Side-chain replacements in a minibinder for a Shewanella STAS domain-containing protein

The target is a STAS domain-containing protein from Shewanella.

Target sequence: MATFTQKDKVCHISGQLGQSDVIDLWPKKESLLAPDTQVLELSLLEFSDSAGVAFLFELASLVANKGQKLVLKAPANQLRKLIQLYDLKDFFVKEVI

Starting binder sequence: QSIVERILNFLNELEKIVDEDGSDPEEFALNYESDGNAFMAYLPEIYKLKNPELIKKAKKLLKFFAKIFPDFSDIYSELLERLEQ

Predicted structure:
């Protein structure tokens, strides 16, 4: 299960974000990030599959609806490849670094 | 290519897969789970764009995926309601 640790305007996501995790987290999605979040720090997200990518972009869309575009910082290579595969870098995010 | 064209191309390809291989839900789910998740990742952008052709195709696909991915059925139902608004 992924853990969301808010530090100022950066939310650190750690652990695992697979299909079962997305199902469990989806009802909570509007409460996972502080309203002024600017960055998702992903270096400690050890596993994510394509469902995890979809969930991250659902979160990005919620933040974008409030006028803020997230930076996705330090995704692991597997997650970075999935974002490239789906060509998602311009959807609701400012950039992926 | 524009974002609308990119999404339309993806949805058109996904519709072909569903039309050709969607008769066996269990086989489809095994082979195309990643495509279903890609589709789910595009839905917030489809909703934002308000393009009638994209919405029509997405609704058709959502109804199909809600049947073959039952663990996500509540999620897909929410997304379908969002598009019907």

All structures and changes in binding described here are computed predictions, not measurements.

Problem 1. Indicate whether making the binder replacements R6->E and P44->E together is predicted to raise, lower, or preserve binding to the target.

Solution. It lowers predicted binding sharply. In the starting binder, R6 forms a salt bridge with target D87 and hydrogen-bonds to its backbone, while P44 rests against target S61 and F92. The variant cannot be placed reliably. Repulsion from D87 or a charge beside the F92 ring could each be responsible. The starting design remains the reference, the best design so far, on which each step builds.

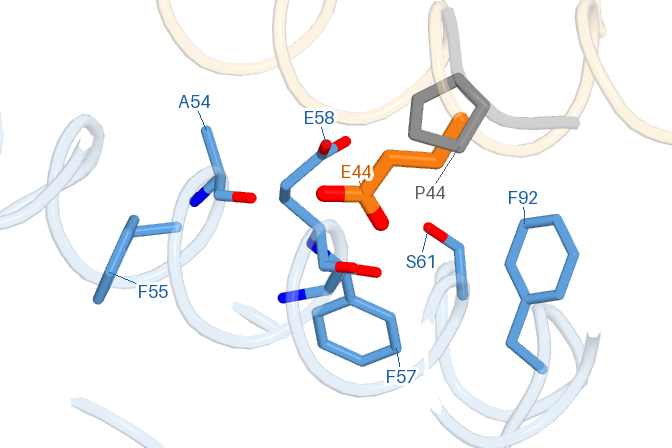
P44->E overlaid on the earlier pose near target F57, S61 and F92, with the old side chain gray, the new one orange and target residues blue. Throughout, dashed lines are the polar contacts of just the one model drawn; a bond that most other predictions lack is treated as absent in the text.

Problem 2. Would the A41->E variant be expected to bind the target more weakly than the reference, or more strongly?

Solution. Much more weakly, the prediction says. A41, in binder helix 2, nestles against target A54 and L88. No dependable pose emerges with glutamate, plausibly because burying a charge in this nonpolar spot is costly. A41 stays.

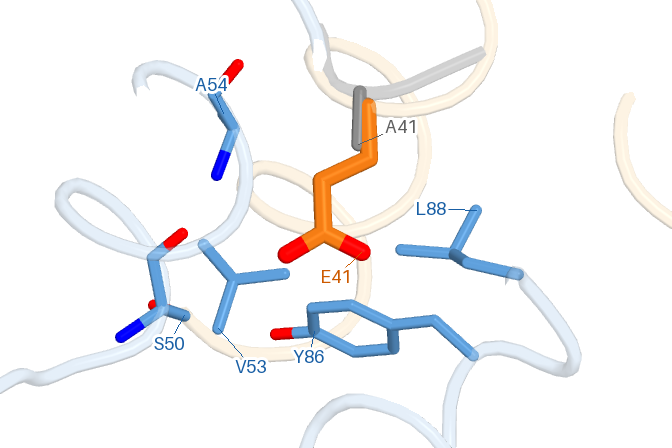
A41->E overlaid on the earlier pose, near target A54, Y86 and L88.

Problem 3. Is the modelled interaction with the target likely to be reinforced by I75->Y?

Solution. No, it is likely to be badly undermined. I75, in binder helix 4, lies against target I23 and W26. Tyrosine may be too bulky for this hydrophobic patch, though there is no trustworthy pose to confirm that. I75 stays.

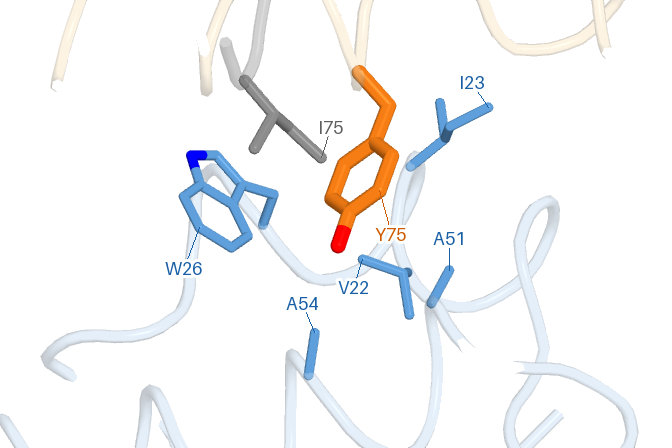
I75->Y with target V22, I23 and W26.

Problem 4. What happens to predicted binding in the A41->V variant?

Solution. It likely stays put. Valine keeps alanine's contact with target A54, gives up L88, and reaches V53, F57 and Y86. Binder E33 and M40 also meet target Q19 and W26, respectively. The wider contact brings no net benefit, so the reference keeps A41.

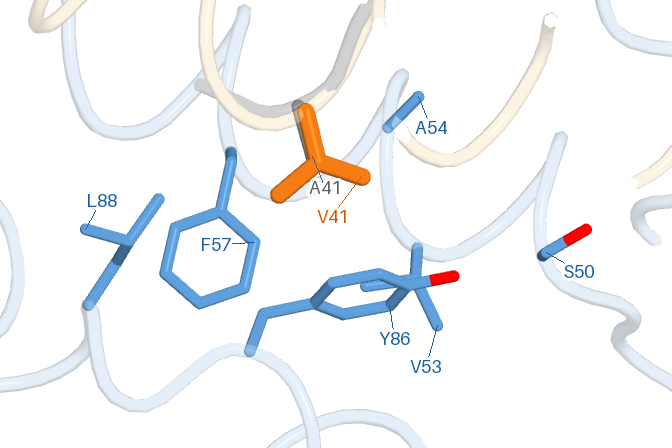
A41->V among target V53, A54, F57, Y86 and L88.

Problem 5. Indicate whether S34->D is predicted to raise, lower, or preserve binding.

Solution. It raises predicted binding. S34, in binder helix 2, hydrogen-bonds to target Y86, whereas aspartate touches target S50 and hydrogen-bonds there instead. A carboxylate is a good acceptor for a serine hydroxyl, which may explain the gain even as binder R6 loses its packing against target D87. D34 enters the reference.

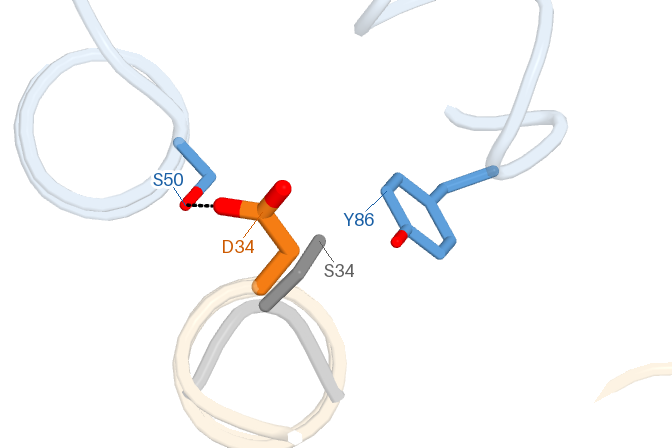
S34->D with target S50 and Y86.

Problem 6. Would the variant with K48->V and R82->Y be expected to bind more weakly than the reference, or more strongly?

Solution. Far more weakly, as modelled. Binder K48 in helix 2 leans on target F92, and binder R82 in helix 4 pairs with target E58 despite the like charge of target K29 nearby. The variant finds no convincing placement. Shorter reach at 48, lost charge at 82, or both may be the cause. Neither replacement is kept.

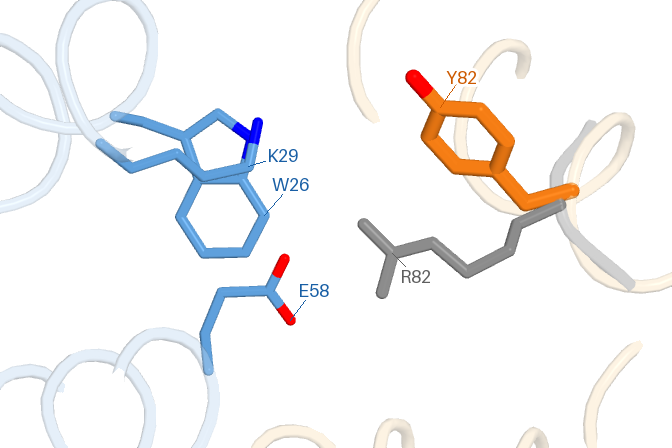
R82->Y overlaid on the earlier pose, near target W26, K29 and E58.

Problem 7. Is the modelled interaction likely to be reinforced by A41->L?

Solution. No, it is likely undermined. Leucine adds target V53, F57 and Y86 to alanine's partners, but binder R6 loses a salt bridge to target D90, and binder I7 leaves target F91. Since valine is tolerated, the larger leucine may wedge the surfaces apart enough to disturb binder helix 1. A41 remains.

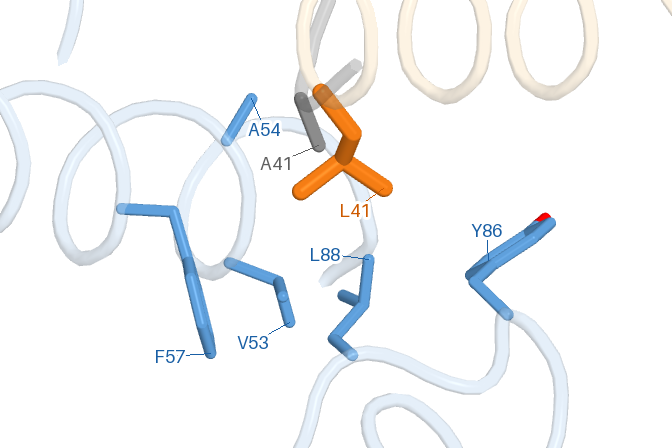
A41->L among target V53, A54, F57, Y86 and L88.

Problem 8. What happens to predicted binding in the I68->A variant?

Solution. It likely goes up. Neither side chain at this position in binder helix 3 makes lasting contact with the target. Elsewhere, binder I3 and E45 lose touch with target F91 and F92, respectively. The contacts do not explain the gain. A68 is carried forward.

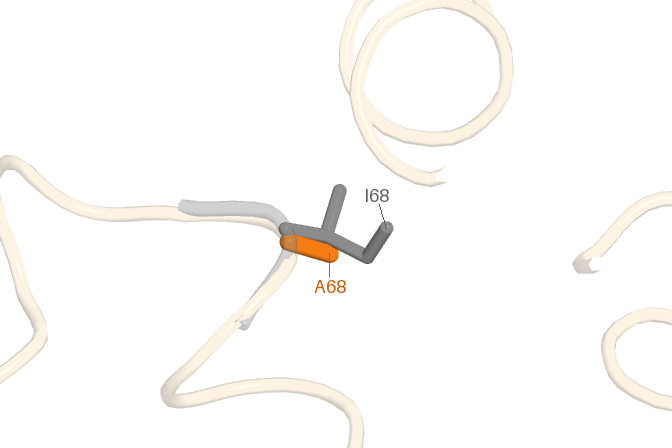
I68->A, with no target residue close enough to draw.

Problem 9. Indicate whether R6->M is predicted to raise, lower, or preserve binding.

Solution. It lowers predicted binding greatly. From binder helix 1, R6 forms salt bridges with target D87 and D90 and a hydrogen bond to the D87 backbone. Methionine only grazes D87, and binder I7 and K48 come off target F91 and F92. This acidic target loop appears to need a positive partner, so R6 stays.

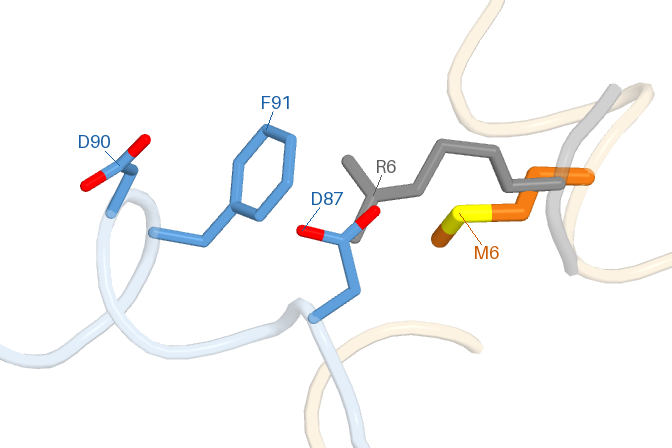
R6->M beside target D87, D90 and F91.

Problem 10. Would the variant with M40->L and Y42->K be expected to bind more weakly than the reference, or more strongly?

Solution. More strongly, by prediction. In binder helix 2, L40 sits against target A54 as methionine does. K42 retains tyrosine's hydrogen bond to the target Y86 backbone and its contact with F91, but not with L88. Binder I3 regains target F91, while binder R6 loses its backbone hydrogen bond. Lysine may suit the acidic loop, but neither replacement is tested alone. Both join the reference.

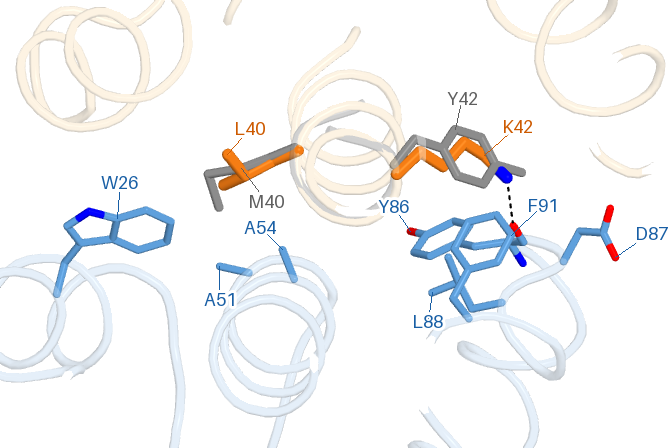
Y42->K and M40->L with target A54, Y86, L88 and F91.

Problem 11. Is the modelled interaction likely to be reinforced by N37->G together with D74->P?

Solution. No, it is likely undermined. N37, in binder helix 2, fits against target S50 and A51 and hydrogen-bonds to S50. Glycine hardly reaches that surface, and binder D34 loses its own bond to S50. Binder position 74 has no stable target contact either way, though proline could disturb helix 4. Either replacement may contribute, and both are dropped.

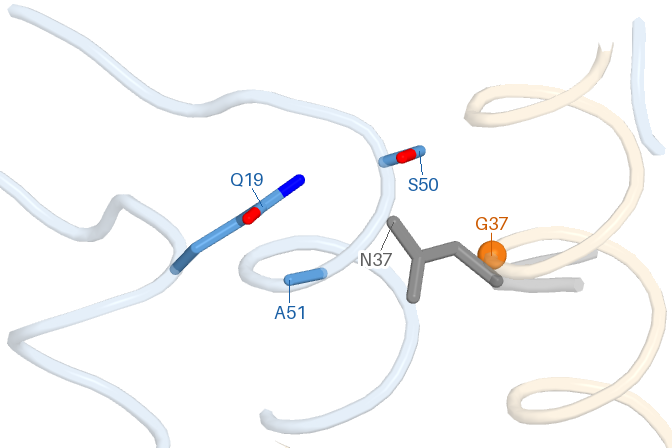
N37->G near target Q19, S50 and A51.

Problem 12. What happens to predicted binding in the E45->P variant?

Solution. It likely goes down steeply. Binder E45 lies against target F91, and the variant yields no reliable complex. Proline lacks the backbone NH that helices use for hydrogen bonding, and placing it directly after P44 may distort binder helix 2. The reference is unchanged.

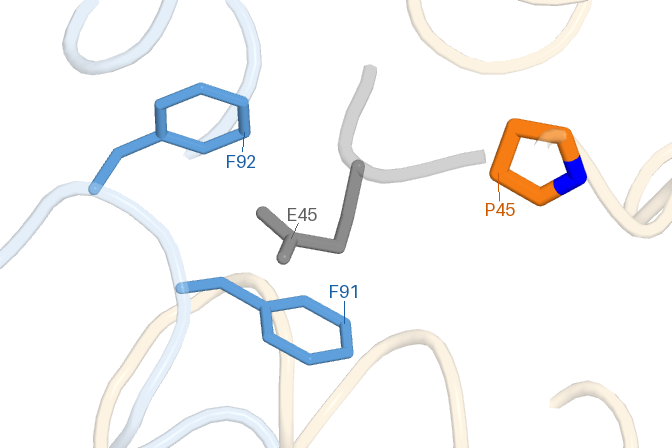
E45->P overlaid on the earlier pose, near target F91 and F92.

Problem 13. Indicate whether V18->I with L79->K is predicted to raise, lower, or preserve binding.

Solution. The pair roughly preserves predicted binding. Position 18, in binder helix 1, holds no persistent target contact. In helix 4, K79 keeps leucine's contact with target W26 and pairs with target E58, close to the positive K29. Binder R82 gives up those same charge interactions, so one positive residue seems simply to stand in for another. Neither replacement is kept.

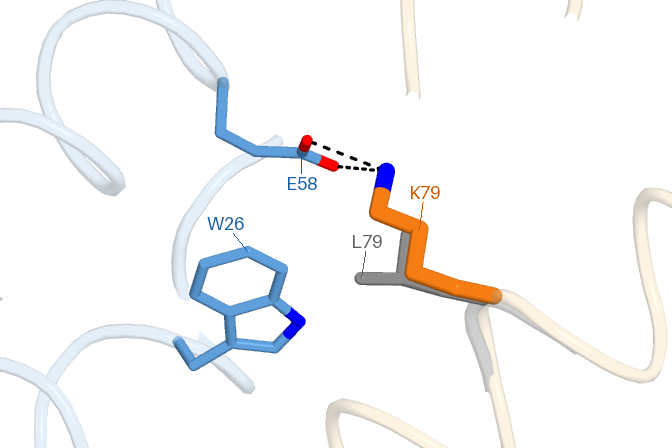
L79->K with target W26 and E58.

Problem 14. Would the A38->V variant be expected to bind more weakly than the reference, or more strongly?

Solution. Probably neither; the predictions are roughly equal. Alanine and valine at this site in binder helix 2 both touch target Y86. The extra methyl groups apparently fit without finding a new partner. The reference is unchanged.

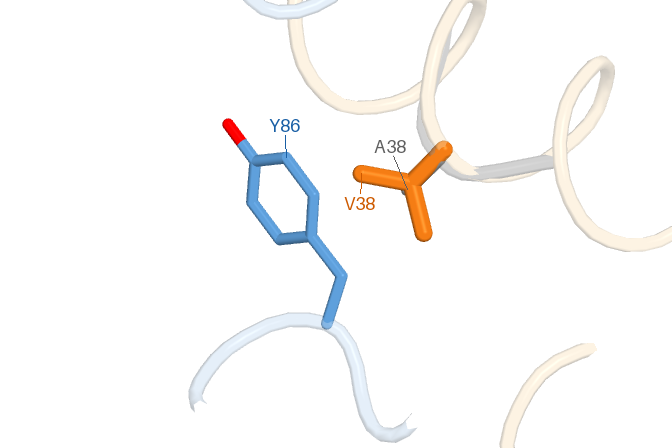
A38->V beside target Y86.

Problem 15. Is the modelled interaction likely to be reinforced by E45->R?

Solution. No, it is likely to be severely undermined. Arginine keeps glutamate's contact with target F91, forms salt bridges with target D87 and D90, and bonds to the D87 backbone. However, the binder shifts, its R6 loses those same salt bridges, and its I3 leaves F91. The new arginine seems to displace R6 from partners it already serves. The replacement is dropped.

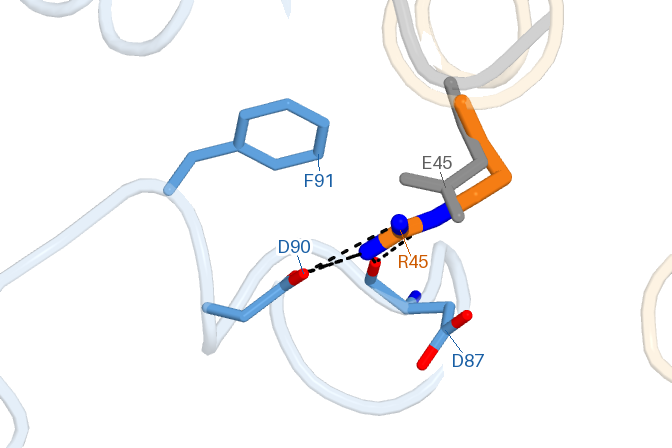
E45->R near target D87, D90 and F91, with the old binder overlaid on the new pose.

Problem 16. What happens to predicted binding in the variant with A38->V and E45->M?

Solution. It likely goes up. Binder V38 touches target Y86 as alanine does, while M45 spans target F91 and F92, where glutamate reaches only F91. Binder N37 gains a hydrogen bond to target Q19. Because A38->V alone is neutral in step 14, the gain points to methionine, at least alongside V38. Its flexible nonpolar chain plausibly suits the aromatic rings. Both replacements are carried forward.

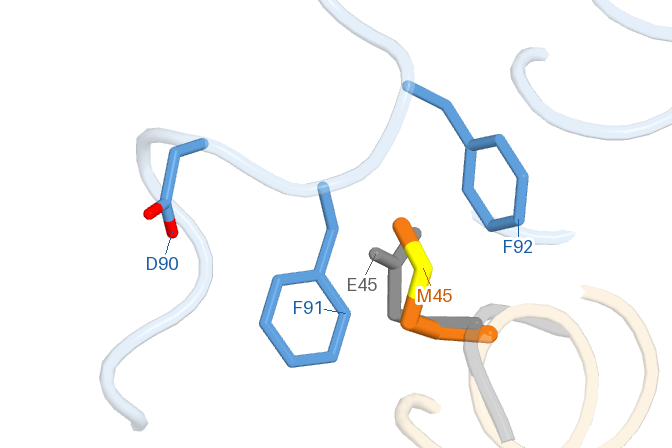
E45->M with target D90, F91 and F92.

Problem 17. Indicate whether M45->I is predicted to raise, lower, or preserve binding.

Solution. It lowers predicted binding. Isoleucine still meets target F91 and F92, but binder I7 and K42 lose F91, and binder D34 no longer nestles against target S50. Hydrophobicity alone seems insufficient, as a stiffer, branched side chain may spoil the fit of other residues. M45 stays.

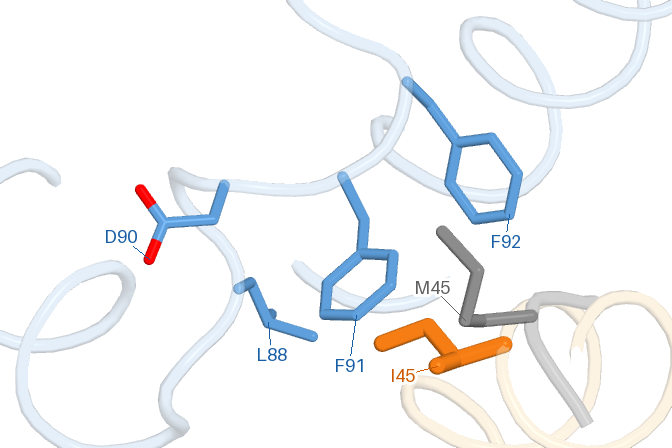
M45->I near target L88, F91 and F92.

Problem 18. Would the variant with N37->M and F72->I be expected to bind more weakly than the reference, or more strongly?

Solution. Much more weakly, as computed. Binder M37 still covers target S50 and A51 but lacks asparagine's hydrogen bonds to Q19 and S50. In a binder loop, I72 keeps phenylalanine's contacts with target Q19 and I23 but misses V22. Lost polar bonding and reduced coverage cannot be told apart as causes, and neither replacement is kept.

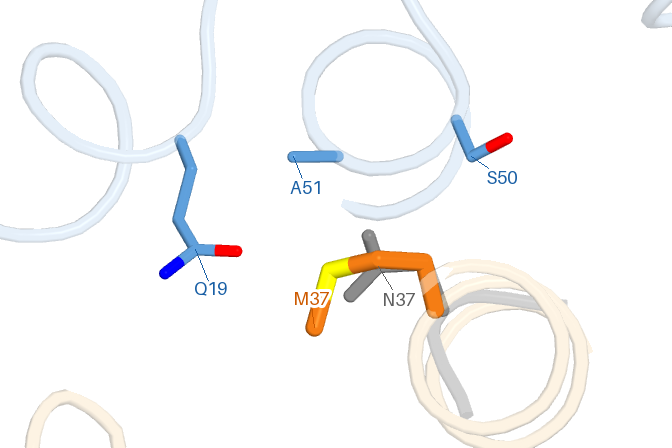
N37->M with target Q19, S50 and A51.

Problem 19. Is the modelled interaction likely to be reinforced by P44->R?

Solution. No, it is likely to be heavily undermined. Binder P44 fits against target S61 and F92. Arginine hydrogen-bonds to S61 and reaches target F57 but abandons F92. Binder M45 also loses F92, and binder N37 loses its bond to target S50. A long, charged side chain probably fits here less well than compact proline. P44 stays.

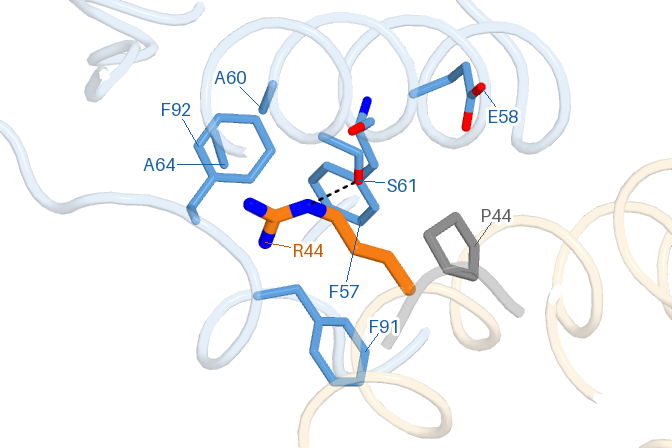
P44->R among target F57, S61 and F92.

The best design is the reference from step 16, carrying S34->D, A38->V, M40->L, Y42->K, E45->M and I68->A. It is predicted to bind far better than the starting design, and its interface is modelled with confidence.

Final binder sequence: QSIVERILNFLNELEKIVDEDGSDPEEFALNYEDDGNVFLAKLPMIYKLKNPELIKKAKKLLKFFAKAFPDFSDIYSELLERLEQ

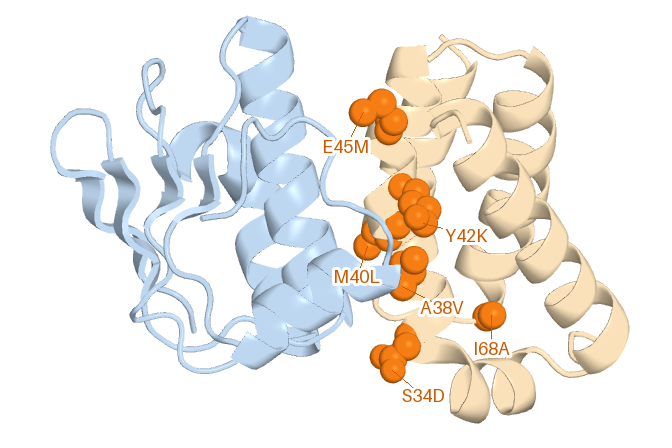
The whole final complex, with the target pale blue, the binder pale orange and side chains that differ from the start as orange spheres.

The predictions favor a binder whose helix 2 carries most of the interface, polar at one end and largely nonpolar further along. Aspartate at 34 and asparagine at 37 supply hydrogen bonds to target S50, with the latter also reaching Q19. Positions 38 and 41 suit small nonpolar residues, alanine or valine, facing target Y86 and A54. Compact proline at 44 and flexible methionine at 45 suit the surface around target F91 and F92. Binder L40 and K42 are favored as a pair, and A68 for reasons the contacts do not reveal.

On the flanks, the predictions favor arginine at binder position 6 for target D87 and D90, and isoleucine over tyrosine at 75, near target W26. Binder K48, F72 and R82 look worth retaining, although each is changed only alongside another residue. The models argue against glutamate or leucine at 41, arginine at 44, and proline, arginine or isoleucine at 45. More broadly, they discourage new contacts that come at the expense of the binder's existing hold on the target loop from D87 to F92.